The target was an MI domain-containing protein from Rotaria sordida, possibly a single domain of it, with the sequence: MIHLGKTISTNTDPEQCAFKLLQMDLNPQQEMELCQMIMDICVQRRTYEAFFGLLSQALCVFKKEYVQYFEKLIQVQYKTGHGLENVKLRSAAKLFTHLLVTNTMSWAALDHIPIAEEDKTSTSAKFLKMLLSEVIQHLSEPHEIIL

The starting binder was a 126-residue nanobody (VHH): QVQLVESGGGLVQAGGSLRLSCAASGRTSGILLYGWFRQAQGKEREFVATIFTRGGRTYYTNSVKGRFTISRDDATNTVYLQMNSLKPEDTAIYYCAALVRLDDSGLNPDNLDLYWGQGTQVTVSS

Computed backbone of the complex, before any changes:
């Protein structure tokens, strides 16, 4: 696990990084731990870096099994969102936004939406609002090309 | 405050069609997107479709792609879900949702509200 973190921290090209990580022949438990590590490193940075969204996307493109690991991560975030400061929560939202708007992750990841009006201030509702605001901001940018 | 009222649900045979409507009223000028969600008995609420007011982009969950179409009428603040080739698995209460910006101060969570309708039942019989 230490060399996974070193590989992520020392590579500047997300596709090359994904290729190196996939050559390590990880078992499914280790693949899930890798996805959690990517998220942990991402949210610990001072500000969001596009590298993490691109790395996550590259892993999912190269090996489709990675999609369900990131779908699991976003569902955990819905349930436990108060575990992060707002700045870190926004960085997580930016990573998931990249996966959603590139069609890497299914919009079905939103299945755990709060149902009742009294849930407006819950941690799930706060994360959902933050995630959707990042999607809207992304789609409003004039130079974005979606293929 | 925004109010959402769904209509158009009912009983239909498998292979049939229904068109759901969601009328928005109140302070509708800040609506950024509309969504349709559904909840089958004993299951959690799931995403069905969304439409963004700016640009009109639409997104669908995989199980409804090619069968359902979300659309919007700006003049009446009404969103539609055209449901074709209905299956028994589509049986659920369908909810309309709207994400609303409260003012021009930004897109932070404190300036956004998510509103839900009361839901409309869709039952698809085999």
């Amino acid at each position: 696990m230490i060399h996974l973190g070193k590989t992520i921290s020392t590579n500047t090209d997300p596709e090359q990084c994904a290729f190196k990580l996939l050559q390590m022949d990880l078992n499914p438990q280790q693949e899930m731990e890798l996805c959690q590590m990517i998220m942990d490193i991402c949210v610990q940075r001072r500000t969001y870096e596009a590298f993490f969204g691109l790395l996550s996307q590259a892993l999912c493109v190269f090996k489709k099994e990675y999609v369900q690991y990131f779908e699991k991560l976003i569902q955990v975030q819905y349930k436990t969102g108060h575990g992060l400061e707002n700045v870190k929560l926004r960085s997580a939202a930016k990573l998931f936004t990249h996966l959603l708007v590139t069609n890497t992750m299914s919009w079905a990841a939103l299945d755990h939406i709060p149902i009742a009006e009294e849930d407006k201030t819950s941690t799930s509702a706060k994360f959902l609002k933050m995630l959707l605001s990042e999607v809207i901001q992304h789609l409003s940018e004039p130079h974005e090309i979606i293929l | 405050q925004v109010q959402l009222v769904e209509s158009g649900g009912g009983l239909v045979q498998a292979g049939g069609s229904l068109r759901l409507s969601c009328a928005a009223s109140g302070r509708t000028s800040g609506i950024l997107l509309y969504g349709w969600f559904r909840q089958a008995q004993g299951k959690e609420r799931e995403f069905v479709a969304t439409i963004f007011t700016r640009g009109g982009r639409t997104y669908y969950t995989n199980s409804v792609k090619g069968r359902f179409t979300i659309s919007r009428d700006d003049a009446t603040n009404t969103v539609y879900l055209q449901m074709n080739s209905l299956k028994p698995e589509d049986t659920a209460i369908y909810y309309c949702a709207a994400l609303v910006r409260l003012d021009d101060s930004g897109l932070n969570p404190d300036n956004l509200d998510l509103y839900w309708g009361q839901g409309t039942q869709v039952t698809v019989s085999s």

The site was largely helical. It comprised a hydrophobic surface including target W107, L132, V135, I136 and L139, the loop bearing I113 and I115, and charged residues such as D111 and K129. The nanobody met it with all three CDRs and with framework residues, and binder D113 formed a salt bridge to target K129. Residues are numbered sequentially along each chain, not by an antibody scheme. Nothing was tested at the bench, so all structures and effects on binding are computed predictions. Each mutant carried swaps in the binder and was compared with the parent, the best design up to that point.

L114F, in CDR3, was predicted to stabilize the complex. The leucine had only grazed target L128 and K129, whereas the phenylalanine packed against both and reached L132. The larger ring probably filled hydrophobic space that leucine had left open. Nearby contacts also shifted, with binder L33 moving from target I136 to L132 and binder F52 gaining target W107. This mutant became the parent.

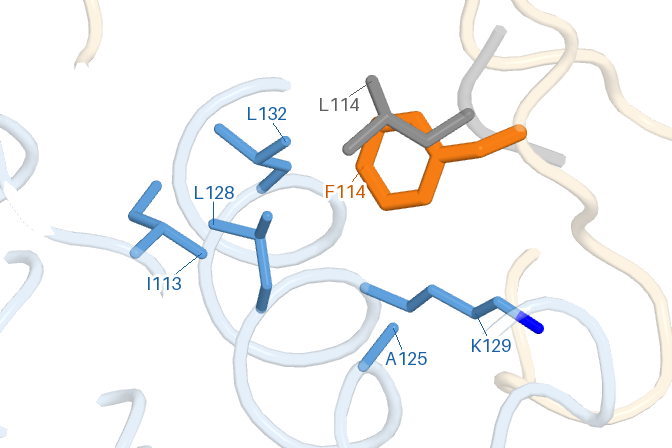
L114F beside target L128, K129 and L132, with the old side chain in gray, the new one in orange and target residues in blue. Each close-up shows one of several predicted models, with close polar atoms joined by dashes; the text counts only contacts that most of the models share.

F52H, in CDR2, came out far behind in the prediction. The phenylalanine had lain against target W107, V135, I136 and L139, and with histidine no reliable binding pose emerged. A smaller, polar ring was presumably a poor match for so oily a patch.

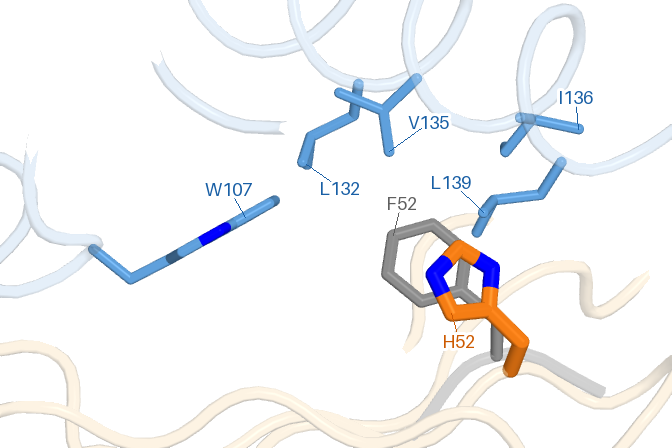
F52H, overlaid on the parent's pose, with target W107, V135, I136 and L139.

For L99I, in CDR3, the predicted effect was negative. Both isomers packed on target L132, but in the mutant binder F114 lost its own contact with that residue, and binder E46 left target D111. Branching closer to the backbone may have disturbed the shared packing around L132.

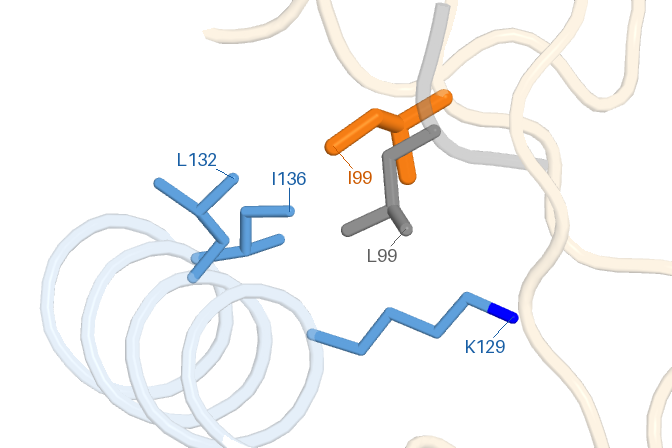
L99I near target K129, L132 and I136.

F52K was expected to hurt binding severely. The ring's contacts with target W107 and its aliphatic neighbors gave way to a complex that could not be modelled with confidence. Lysine would have put a charge on a nonpolar surface, which is usually costly.

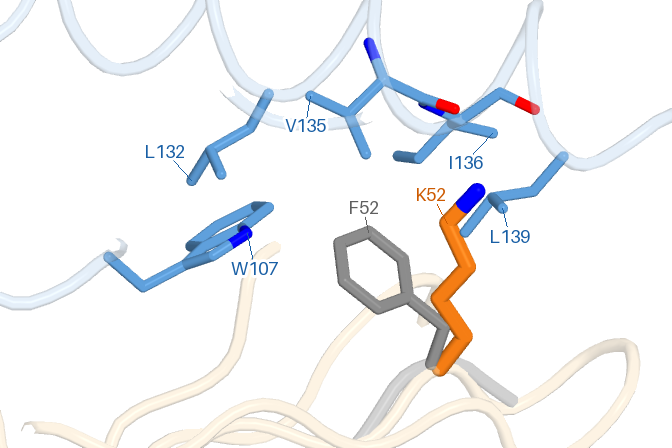
F52K, superposed on the parent's pose, with target W107, V135, I136 and L139.

F52G was predicted to destabilize the complex greatly, and it too yielded no dependable pose. Glycine removed the side chain without adding a polar group, suggesting that the phenylalanine's packing was itself needed.

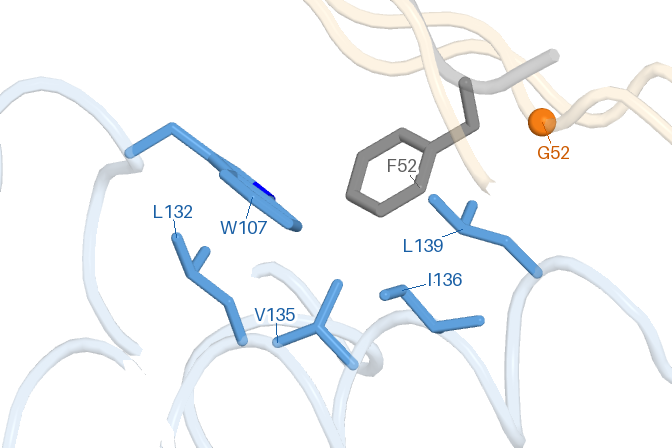
F52G with target W107, L132, V135, I136 and L139.

L32G, in CDR1, had a strongly negative predicted effect. Leucine had packed on target I136, which glycine scarcely reached. Binder L33 picked up a contact with I136, but this did not compensate. Lost hydrophobic cover was the likely cause, perhaps compounded by a more flexible loop.

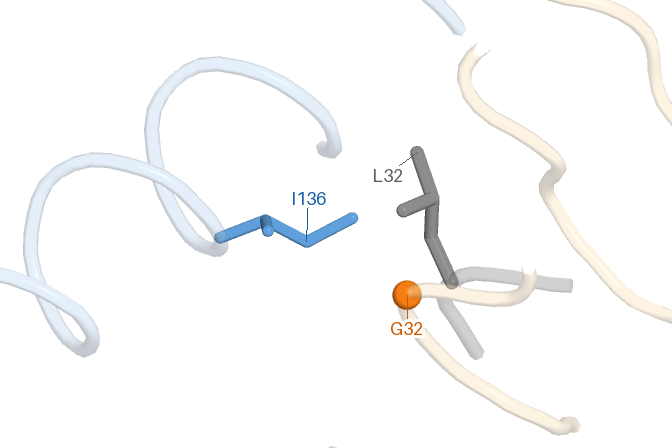
L32G next to target I136.

F52I+P109Y came out behind in the prediction. Isoleucine kept only a glancing contact with target L139 in place of the ring's broad packing. In CDR3, proline had rested on target K126, K129 and M130; tyrosine gave up K129 but packed on and hydrogen-bonded to target N86. The loss at position 52 was a plausible cause, although the two swaps could not be separated.

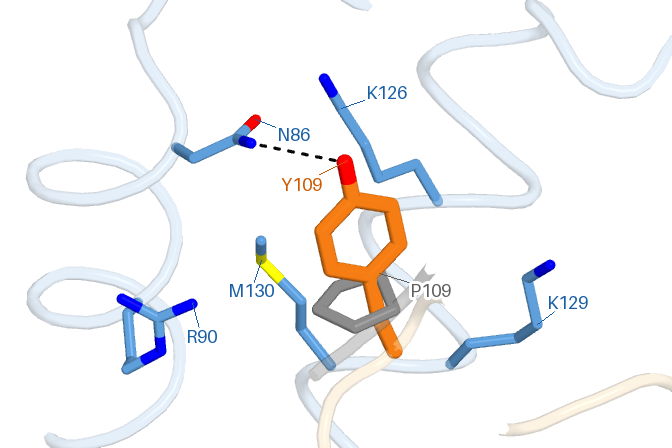
P109Y among target N86, K126, K129 and M130.

F52M+Y59M, both in CDR2, was expected to hurt substantially. M52 retained target I136 and L139 but lost W107 and V135, while M59 packed on W107 as the tyrosine had. Binder L33 also lost target L132. Two flexible chains may have covered this surface less well than two rings, though neither swap could be blamed individually.

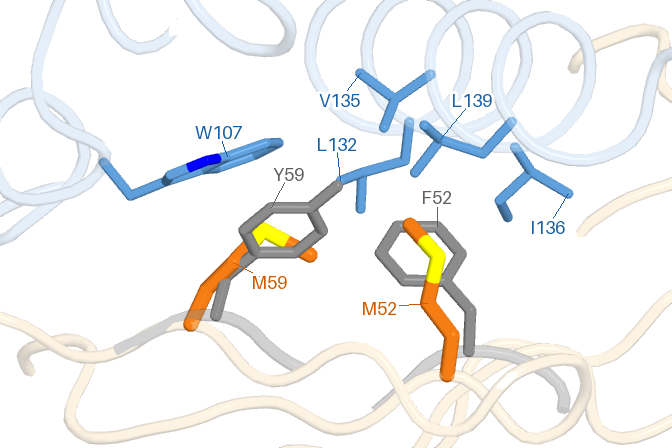
F52M+Y59M facing target W107, V135, I136 and L139.

F52L was predicted to destabilize the complex. Of the phenylalanine's partners, leucine held only target L139. Because this swap stood alone and kept the position nonpolar, it suggested that hydrophobicity was not sufficient and that the ring's size and flat shape mattered too.

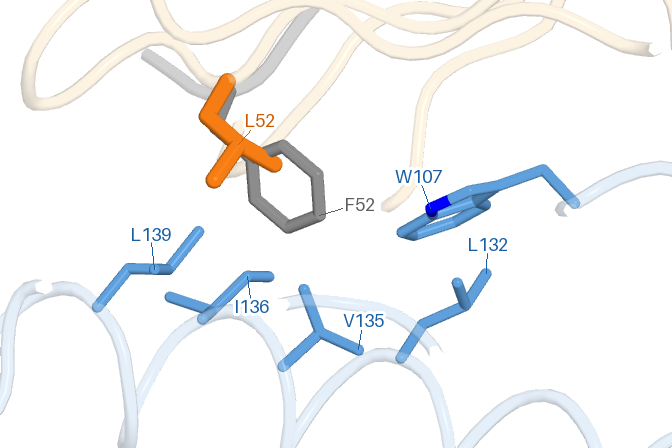
F52L with target W107, V135, I136 and L139.

With L33M, in CDR1, the predicted effect was positive. Leucine and methionine both packed on target L132, and no contacts changed elsewhere, so the contacts did not explain the gain. The unbranched chain may simply have fitted more comfortably. The swap joined L114F in the parent.

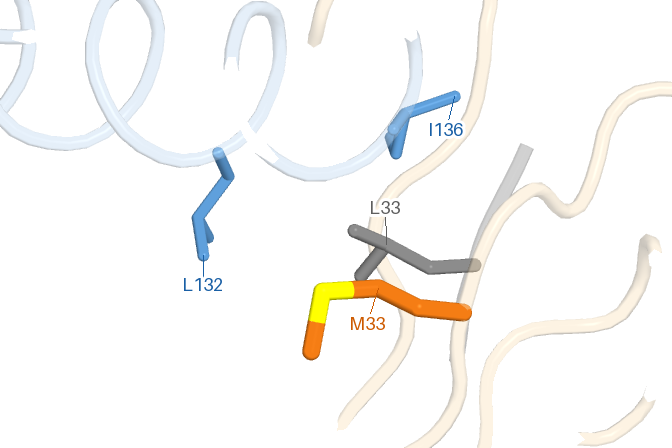
L33M beside target L132 and I136.

P109L was expected to hurt. Leucine kept the proline's contacts with target K129 and M130 and added K126, but the backbone hydrogen bond from binder L107 to target S133 disappeared. Proline restricts the backbone, and its hold on the shape of CDR3 may have been worth more than the added packing.

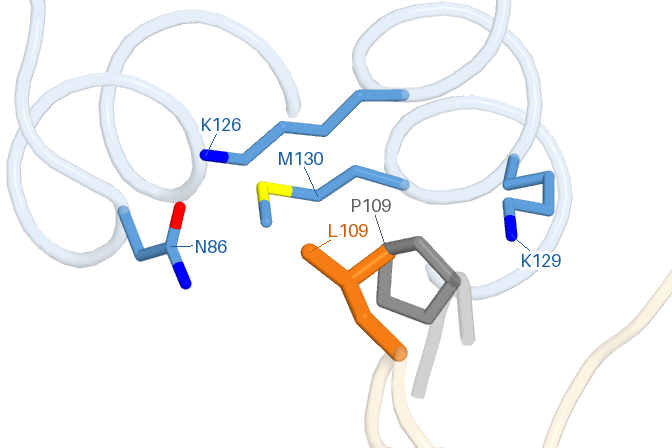
P109L near target K126, K129 and M130.

Y59F+R101L came out ahead in the prediction. Phenylalanine at binder position 59 packed on target V101 and W107, as tyrosine had in the parent, and neither arginine nor leucine at binder position 101, in CDR3, touched the target consistently. The framework gained packing, with binder F37 on target I113, R45 on I115 and F47 on L110. The bond from binder L107 to target S133 was lost here too, so it was apparently dispensable. Removing a hydroxyl from nonpolar surroundings may have helped, but the credit belonged to the pair, and both swaps were carried forward.

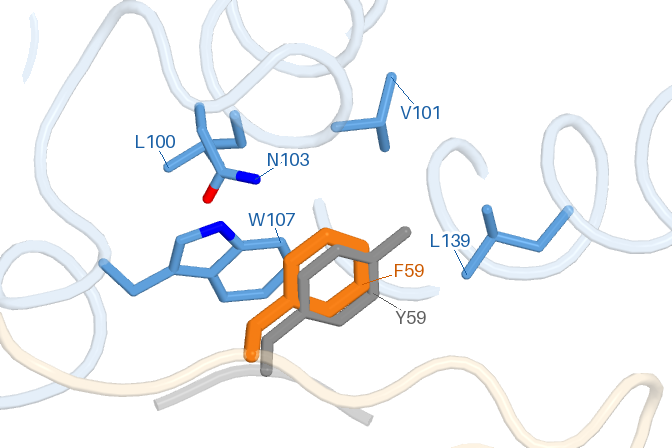
Y59F with target L100, V101, W107 and L139.

M33L+F59Y, which restored two starting residues, was predicted to destabilize the complex markedly. L33 still packed on target L132, while Y59 kept target W107 and exchanged V101 for L139. Binder T50 lost target W107, and hydrogen bonds from binder F47 to target D111 and from binder R57 to the target V101 backbone were broken. The result supported M33 and F59 jointly, without showing the share of each.

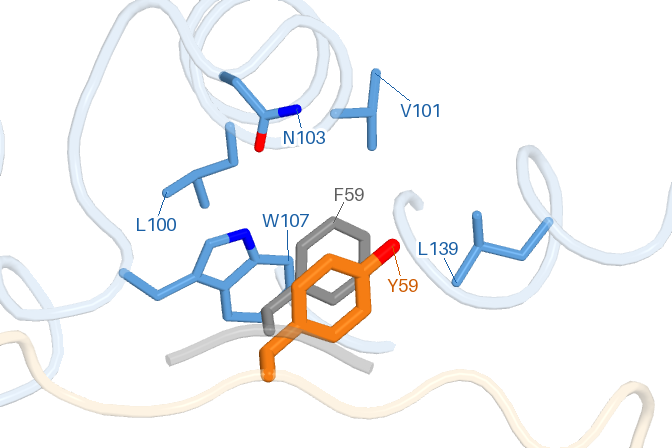
F59Y with target V101, N103, W107 and L139.

The predicted effect of R57Y, in CDR2, was negative. In the parent, arginine packed on target L139, hydrogen-bonded to the backbone of target V101 and formed a salt bridge with E144. Tyrosine preserved only the packing. This edge of the site therefore seemed to favor a long side chain with a positively charged, hydrogen-bonding tip.

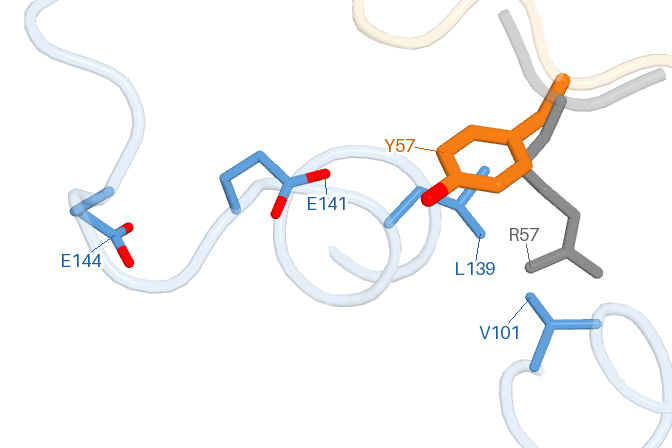
R57Y near target V101, L139 and E144.

F114M fell far behind in the prediction. The ring had by then settled against target I113, L128 and L132, whereas methionine merely brushed K120 and L132. Like the original leucine, it appeared to lack the bulk and shape to fill this space.

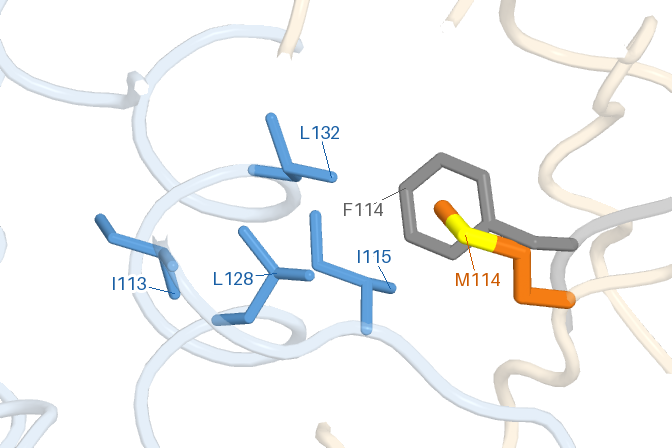
F114M among target I113, I115, L128 and L132.

M33L+F52A was expected to hurt badly. No trustworthy pose was found, leaving unresolved both the contact of position 33 with target L132 and those of position 52 with the patch around W107. The earlier results at position 52 made alanine the likelier cause, but the swap at 33 also undid a predicted gain.

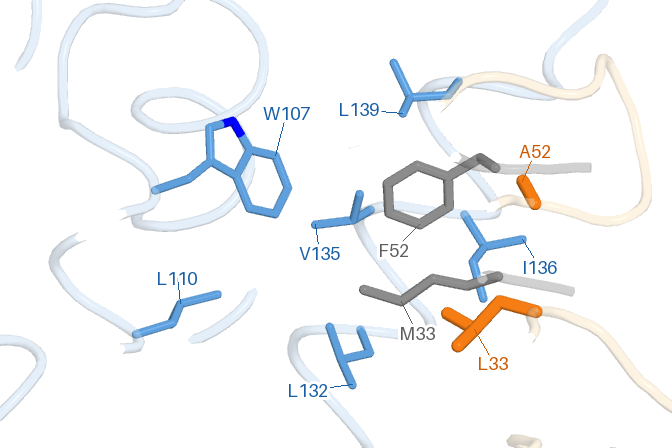
M33L+F52A with target W107, L132, V135, I136 and L139.

The best design overall was L33M+Y59F+R101L+L114F. It came out far ahead of the starting nanobody in the prediction, had a confidently modelled interface, and had the sequence: QVQLVESGGGLVQAGGSLRLSCAASGRTSGILMYGWFRQAQGKEREFVATIFTRGGRTFYTNSVKGRFTISRDDATNTVYLQMNSLKPEDTAIYYCAALVLLDDSGLNPDNLDFYWGQGTQVTVSS

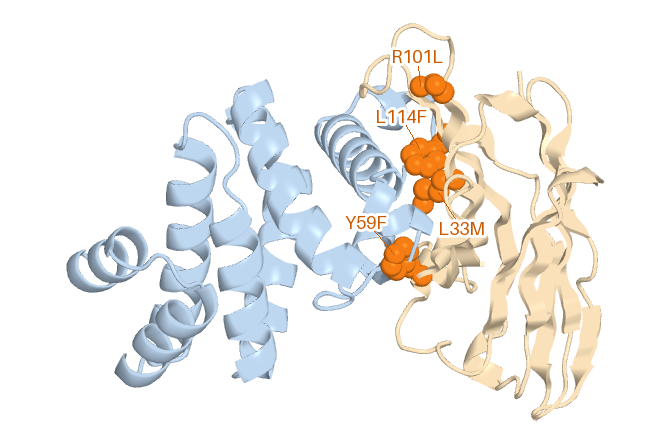
The whole final complex, with the target in pale blue, the binder in pale orange and the side chains that differ from the start as orange spheres.

Taken together, the predictions favored a binder that covered the target's hydrophobic surface with well-fitted nonpolar side chains. Phenylalanine was preferred at binder position 52, against target W107, V135, I136 and L139, and at position 114, against target I113, L128 and L132. Around these rings, the models favored leucine at 32 on target I136, and methionine at 33 and leucine at 99 on target L132. Phenylalanine at 59 suited target V101 and W107, although it was never tested apart from other swaps, and the role of binder L101 remained unclear. At the margins, arginine was favored at 57, facing target E144, and proline at 109, against target K129 and M130. The salt bridge from binder D113 to target K129 and the framework packing of F37, R45, F47 and W116 were part of the final interface but were not probed.

The predictions argued most strongly against polar, charged or very small residues at position 52, glycine at 32 and methionine at 114. They also disfavored aliphatic substitutes for the ring at 52, isoleucine at 99, leucine at 109 and tyrosine at 57. Even a chemically similar swap could lower predicted binding, which suggested that this target selected for side-chain shape as well as hydrophobicity.